# Side-chain variants of a minibinder for a sulfur carrier protein

The target was the molybdopterin synthase sulfur carrier subunit from Alphaproteobacteria.

Target sequence: MKIKLEFFGPVRDRIGDYPATLTLDACPQTLDALVATLAGQLENGGVLLDPHLRIAINDQLVTRQQTLTLGEGAHIAVLSPFSGG

Starting minibinder: ETLLEVANSIDDKFLRKAALFMVKHAGYSIEGLSENEKEGFAEYFKKFLENPLNREEMKEVYEGAKIDPESARLEFIVNFQIILEEFLLAQQ

Predicted structure:
């Protein structure tokens, strides 16, 4: 399964260079499984283990307990939320 | 509508523009909320945006919209959804 990948904010600096598209080795159905898959396939993937990071699929925020519905060409965005008060 | 009114009431011109952008592109996310929840969220949203800790991050994303509007739109949309999720969790 090939996906599009984009990093925003401080995590973009921490991940460094990353591929704009990535062929996933698995078909993750949970957020934890997706994070583990990405962390294993990216050179600096350990940065994805930061629990403050948020992930969106096709412009929709993934909640912690949501079952994922990844499709071919899905856009996966990884970002640090805006700092809040 | 209340959320749009709250965004327009923000004194800082930059923050107001960013808030209006977020409402335009992500405001649909609140369509299922009760009127009470919409009012509460509008106040929460305003307080969140007026927090100076967000200023640098929002400025970078808003300026990026002139160069890469798709990326900026997505970052604002997702952050709006995060703010909404935090509000709803705080209600419980």
């Amino acid at each position: 399964m090939k996906i599009k990948l984009e990093f925003f904010g401080p995590v973009r600096d921490r991940i460094g260079d990353y591929p704009a598209t990535l062929t996933l080795d698995a078909c993750p159905q949970t957020l934890d499984a997706l994070v583990a898959t990405l962390a294993g396939q990216l050179e600096n993937g350990g940065v994805l283990l930061d629990p403050h990071l948020r992930i969106a699929i096709n412009d929709q925020l993934v909640t912690r307990q949501q079952t994922l519905t990844l499709g071919e060409g899905a856009h996966i965005a990884v970002l640090s939320p805006f700092s809040g008060g | 509508e209340t959320l749009l009114e709250v965004a327009n009431s923000i004194d800082d011109k930059f923050l107001r523009k960013a808030a209006l952008f977020m409402v335009k592109h992500a405001g649909y996310s609140i369509e299922g909320l009760s009127e009470n929840e919409k009012e509460g969220f509008a106040e929460y949203f305003k307080k969140f945006l007026e927090n100076p800790l967000n200023r640098e991050e929002m400025k970078e994303v808003y300026e990026g919209a002139k160069i890469d509007p798709e990326s900026a739109r997505l970052e604002f949309i997702v952050n709006f959804q995060i703010i909404l999720e935090e509000f709803l969790l705080a209600q419980q």

All structures and binding effects described here were predicted by computation, not measured.

## 1. N79L

The mutation N79L, in binder helix 5, was predicted to be strongly deleterious relative to the starting design. N79 had rested against target F82 and hydrogen-bonded to its backbone. Leucine is similar in size but lacks the amide needed for that bond, a likely cause of the decline. The variant could not be placed reliably on the target.

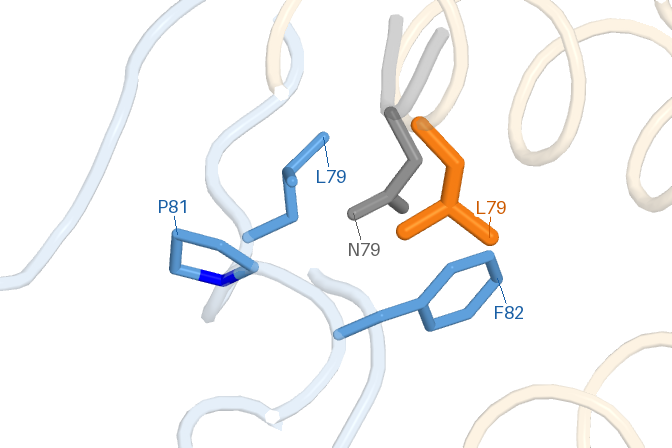
Binder N79L overlaid on the earlier design's pose, with the old side chain gray, the new one orange, and target L79, P81 and F82 blue. These views use one predicted model apiece and draw its polar contacts as dashes; the text follows the consensus of the predictions, so the two can differ.

## 2. E57W

E57W, in binder helix 4, ranked worse than the starting design. The glutamate had lain against target F82 and hydrogen-bonded to the backbone and side chain of target S83. A bulky indole cannot accept hydrogen bonds as a carboxylate does, which may explain the result, although the variant's binding geometry remained uncertain.

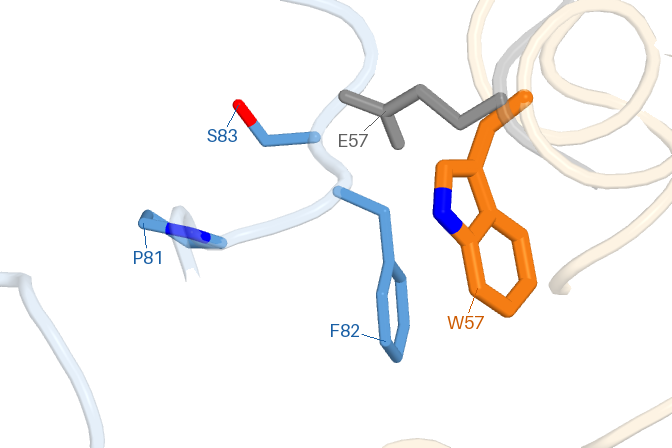
Binder E57W beside target P81, F82 and S83.

## 3. N79I

Introducing N79I into the starting binder was predicted to be severely damaging. No dependable model of the complex emerged. Like leucine, isoleucine offers only hydrocarbon, so its side chain presumably left the backbone of target F82 without a polar partner.

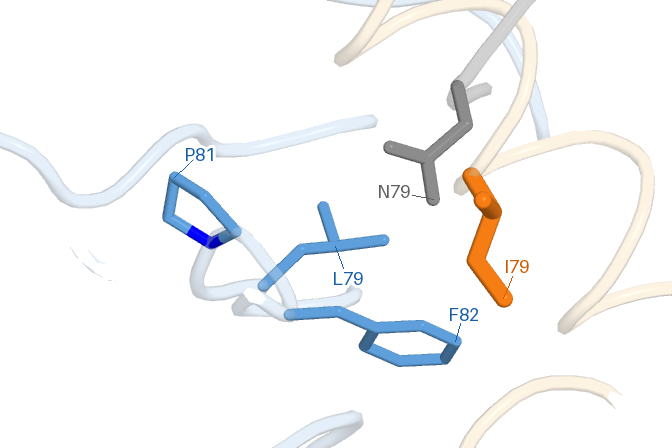
Binder N79I with target L79, P81 and F82.

## 4. N79F

The binder variant N79F ranked far worse than the start. An aromatic ring might in principle stack against target F82, but no convincing bound arrangement was found. The failure of leucine, isoleucine and phenylalanine alike suggested that nonpolar surface could not replace the hydrogen bond at this position.

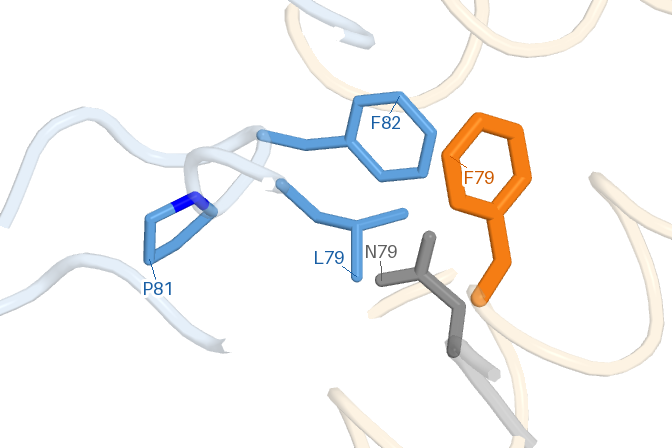
Binder N79F near target L79, P81 and F82.

## 5. L74F

L74F, in binder helix 5, was predicted to be very harmful, leaving the start as the best design so far. The leucine had fitted against target F8, on a strand, and target D59, in a loop. A rigid phenyl ring may have been too large for that space, but the modelled complex was too uncertain to show this.

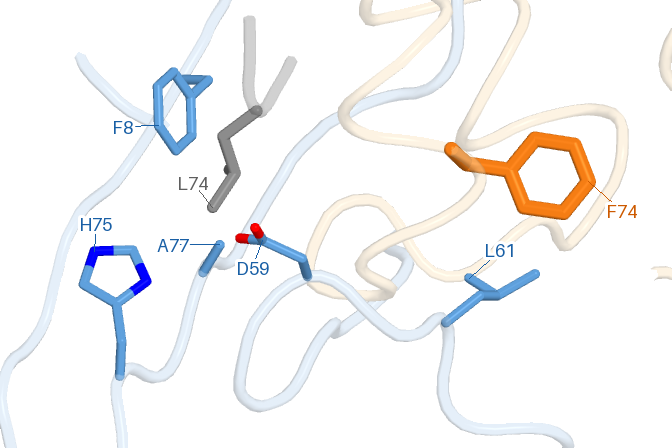
Binder L74F superimposed on the earlier pose, with target F8, D59, L61, H75 and A77.

## 6. L74I

With L74I, the binder ranked far better than the start, and this variant became the best design so far. Isoleucine kept the contact with target F8 and exchanged target D59 for H75, another strand residue. Binder V78 now met D59, while binder E70 came close to that same negative charge.

Leucine and isoleucine differ only in where they branch, so the gain probably reflected a better fit to the strands, enough to outweigh any added repulsion.

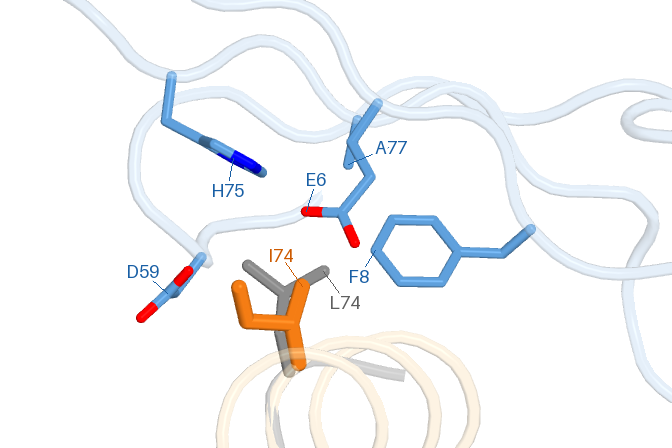
Binder L74I among target E6, F8, D59, H75 and A77.

## 7. N51Y

Adding the loop mutation N51Y to the L74I binder was predicted to be highly deleterious. N51 had only grazed G84 and G85 at the end of the target's tail, and the variant had no trustworthy placement. Such light contacts did not explain so large an effect.

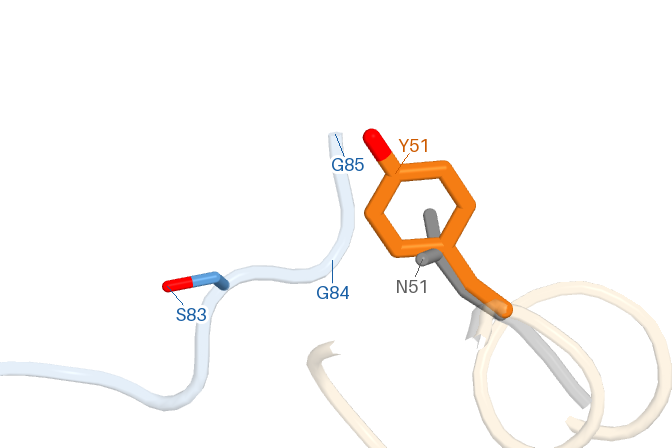
Binder N51Y overlaid on the earlier pose, with target S83, G84 and G85.

## 8. E85Q

E85Q, in binder helix 5, was predicted to be strongly advantageous and joined L74I in the best design so far. The glutamate had formed a salt bridge with target R54 and leaned on target L61, whereas glutamine only brushed target T63. Binder E86 took over the bridge to R54. At the tail, binder F48 lost contact with target G84, and binder N54 lost its hydrogen bond to the backbone of target S83.

Neutralizing one of two adjacent glutamates may have eased their repulsion while leaving the arginine a partner, though the contacts alone did not account for the size of the gain.

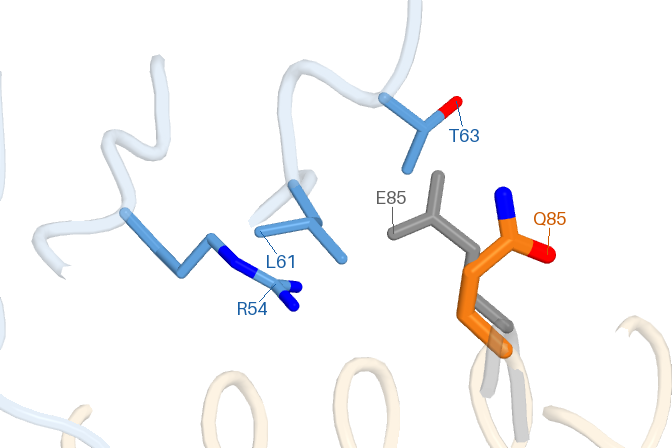
Binder E85Q with target R54, L61 and T63.

## 9. V61I

V61I, in binder helix 4, ranked worse than the best design so far. Both valine and isoleucine touched target F82, but in the variant binder F76 lost contact with that residue and binder N79 no longer bonded to its backbone. The extra carbon probably disturbed a closely fitted pocket around F82.

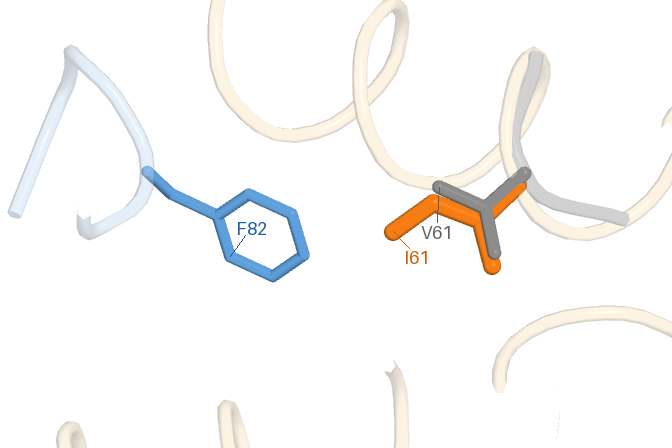
Binder V61I next to target F82.

## 10. S71H

The mutation S71H, in binder helix 5, was predicted to be harmful. Histidine preserved the serine's hydrogen bond to target E6 and added packing against target E6 and F8, while binder F48 regained target G84. These additions did not explain the decline, although accommodating a ring where a small hydroxyl had sufficed may have carried a cost.

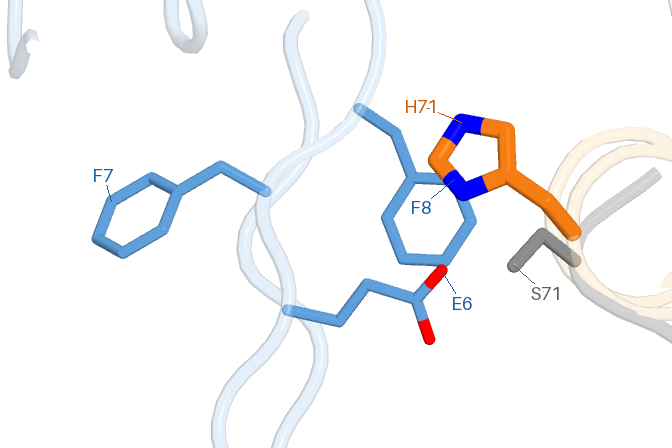
Binder S71H beside target E6, F7 and F8.

## 11. I82Y

I82Y, also in binder helix 5, ranked far below the best design so far. Isoleucine had nestled among target R54, L61 and P81; tyrosine kept R54 and P81 but lost L61. The salt bridge from binder E86 to target R54 disappeared, and contacts along the target's tail were reshuffled. The long, flat ring apparently fitted this site less well than a compact, branched side chain.

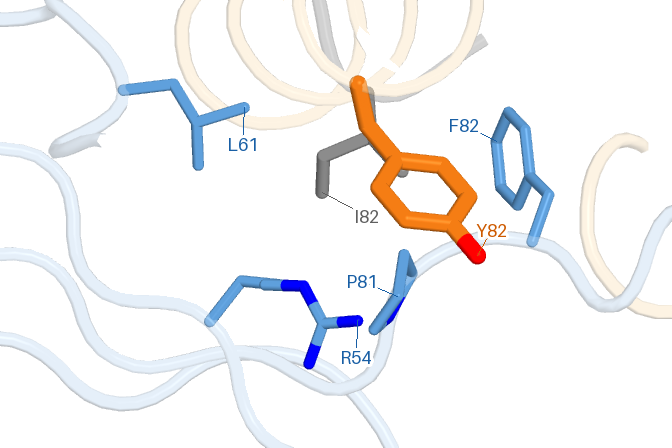
Binder I82Y with target R54, L61, P81 and F82.

## 12. I82Q

At the same binder position, I82Q was predicted to be very damaging. Glutamine retained only target P81, giving up R54 and L61, and binder V78 parted from target D59. Both replacements had lost L61, which suggested that isoleucine served as a hydrophobic link between that target loop and the tail.

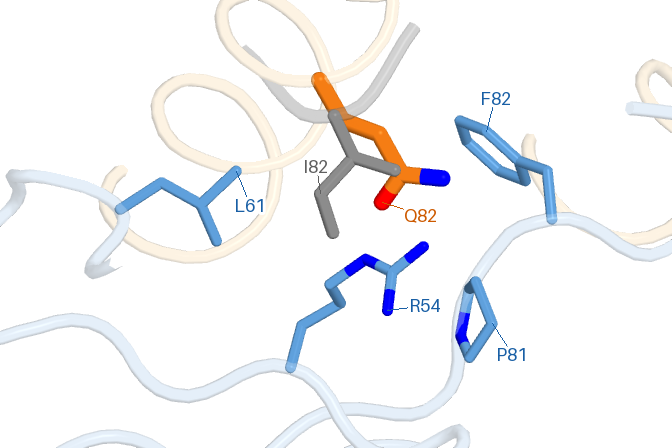
Binder I82Q among target R54, L61, P81 and F82.

## 13. I74Q

The binder variant I74Q ranked far worse than the best design so far. Glutamine still reached target F8 but not H75, and a new contact between binder I82 and target L79 did not compensate. Together with the leucine and phenylalanine results, this pointed to a need for both nonpolar character and a particular shape at binder position 74.

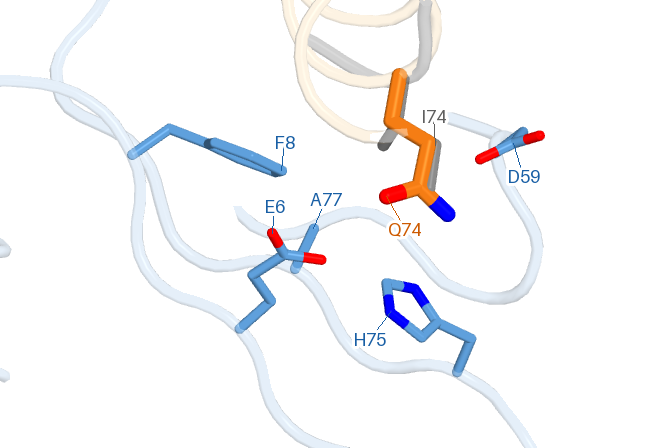
Binder I74Q with target E6, F8, D59, H75 and A77.

## 14. M58A

M58A, in binder helix 4, was predicted to be strongly deleterious. Alanine still touched target F82, as methionine had, and binder N54 gained contact with F82 and a hydrogen bond to the backbone of target S83. A methyl group probably covered much less of the aromatic ring than the long, polarizable methionine side chain.

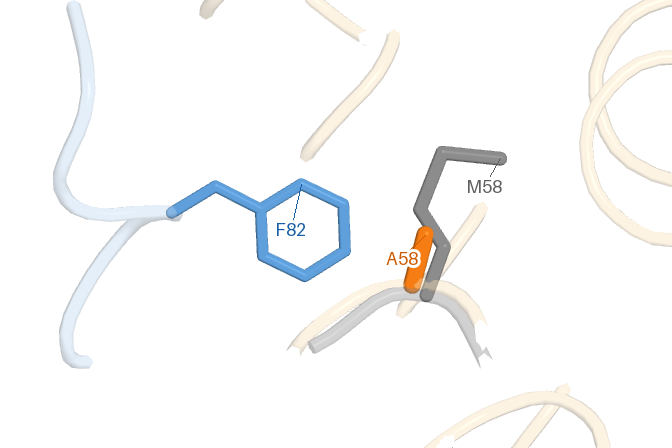
Binder M58A beside target F82.

## 15. N79Q

The binder mutation N79Q was predicted to be beneficial and was carried forward with L74I and E85Q. Glutamine kept the packing and backbone hydrogen bond at target F82, adding a bond to the backbone of target S80 and contact with target P81. Binder F76 lost touch with F82, and the bridge from binder E86 to target R54 was lost.

Unlike the hydrophobic replacements, glutamine preserved the amide, and its extra methylene plausibly let that group reach more of the tail's backbone.

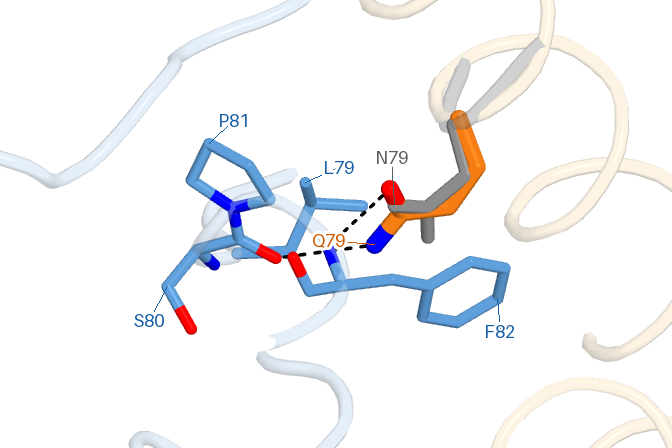
Binder N79Q along target L79, S80, P81 and F82.

## 16. E57Y

Against the new best design so far, binder E57Y ranked worse. Tyrosine stayed against target F82 but lost the glutamate's packing and hydrogen bonds at target S83, and binder V61 lost contact with F82. As with tryptophan, an aromatic ring seemed a poor substitute for a carboxylate able to engage both the serine's hydroxyl and its backbone.

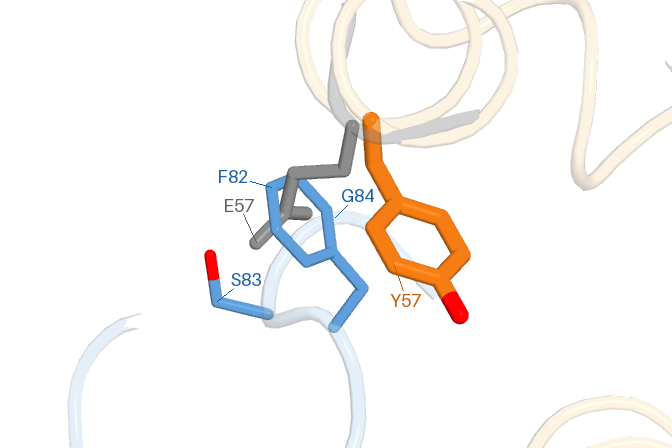
Binder E57Y with target F82, S83 and G84.

## 17. E60R

E60R, in binder helix 4, was predicted to be neutral and was not retained. The glutamate had made no persistent contact with the target, while arginine just skimmed target G9 and F82. Binder E57 meanwhile lost its hydrogen bonds and packing at target S83. The contacts left it unclear why that loss was tolerated here.

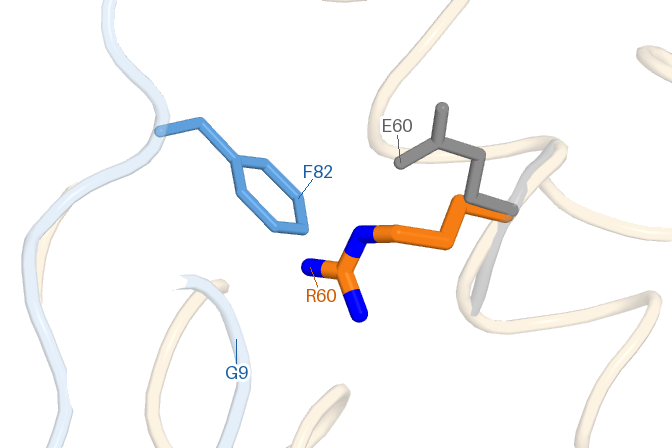
Binder E60R near target G9 and F82.

## 18. S71V

In binder helix 5, S71V was predicted to be severely harmful. Valine lost the hydrogen bond to target E6 and found no lasting contact in its place. Binder D68 was no longer near the like charge of E6, and binder Q85 gained a hydrogen bond to target R54, but these changes did not offset the loss. Considered alongside histidine, the result suggested that this position needed to be both small and polar.

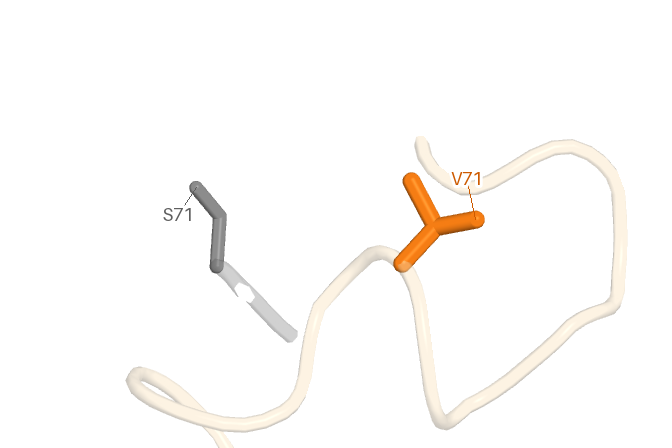
Binder S71V, with the earlier binder superimposed on the new pose.

## 19. M58A

M58A, now made in the binder carrying N79Q, ranked far worse than the best design so far. Alanine again remained in contact with target F82, this time with no gains elsewhere. The same outcome in both backgrounds supported the inference that how fully the ring was covered mattered.

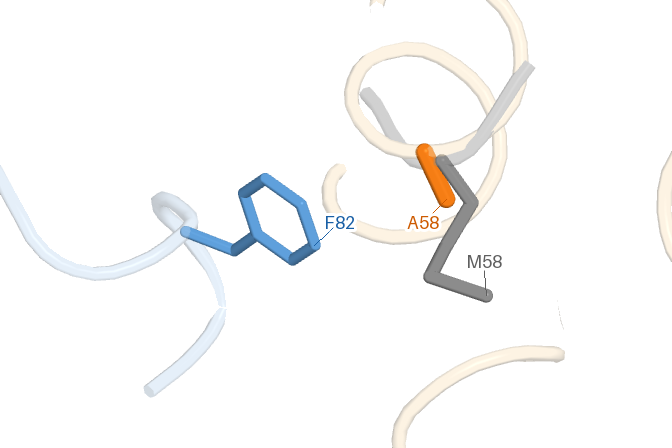
M58A in the binder carrying N79Q, with target F82.

## The final design and the target's preferences

The best design overall combined L74I, E85Q and N79Q. It ranked far better than the start, and its interface was predicted with confidence.

Final sequence: ETLLEVANSIDDKFLRKAALFMVKHAGYSIEGLSENEKEGFAEYFKKFLENPLNREEMKEVYEGAKIDPESARIEFIVQFQIILQEFLLAQQ

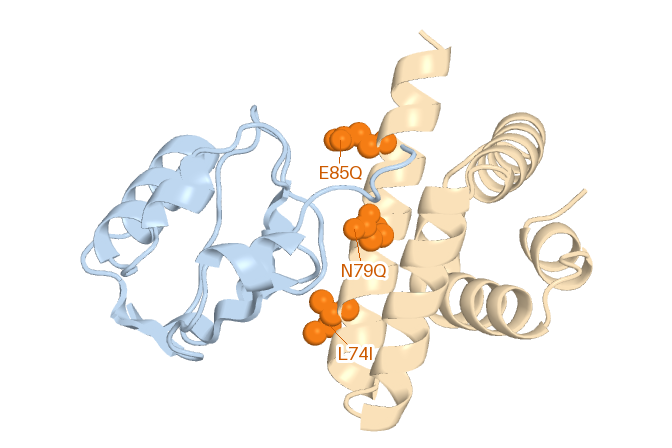
The whole final complex, with the target pale blue, the binder pale orange, and side chains that differ from the start as orange spheres.

The predictions favored a binder that enclosed target F82 while hydrogen-bonding to the surrounding tail. Binder F48, M58 and V61 supplied nonpolar surface, with methionine preferred to alanine at 58 and valine to isoleucine at 61. Binder position 79 called for an amide, preferably glutamine, to meet the backbone of target S80 and F82. Glutamate at binder position 57 suited target S83, and binder N51 and N54 bonded to the backbone at the tail's glycine tip.

Across the target's strands and neighboring loops, the predictions favored compact side chains on binder helix 5: serine at 71 for target E6, isoleucine at 74 for target F8 and H75, and isoleucine at 82 for target R54, L61 and P81. Neutral glutamine, which finally lay against target L61, was preferred to glutamate at binder position 85. Binder Y28, R73 and Q81 made polar contacts with the target loop from D59 to L61, but were not varied.

The changes to avoid, by these predictions, were aromatic replacements at binder positions 51, 57, 71, 74, 79 and 82, hydrocarbon side chains at the hydrogen-bonding positions 71 and 79, and glutamine at the hydrophobic positions 74 and 82.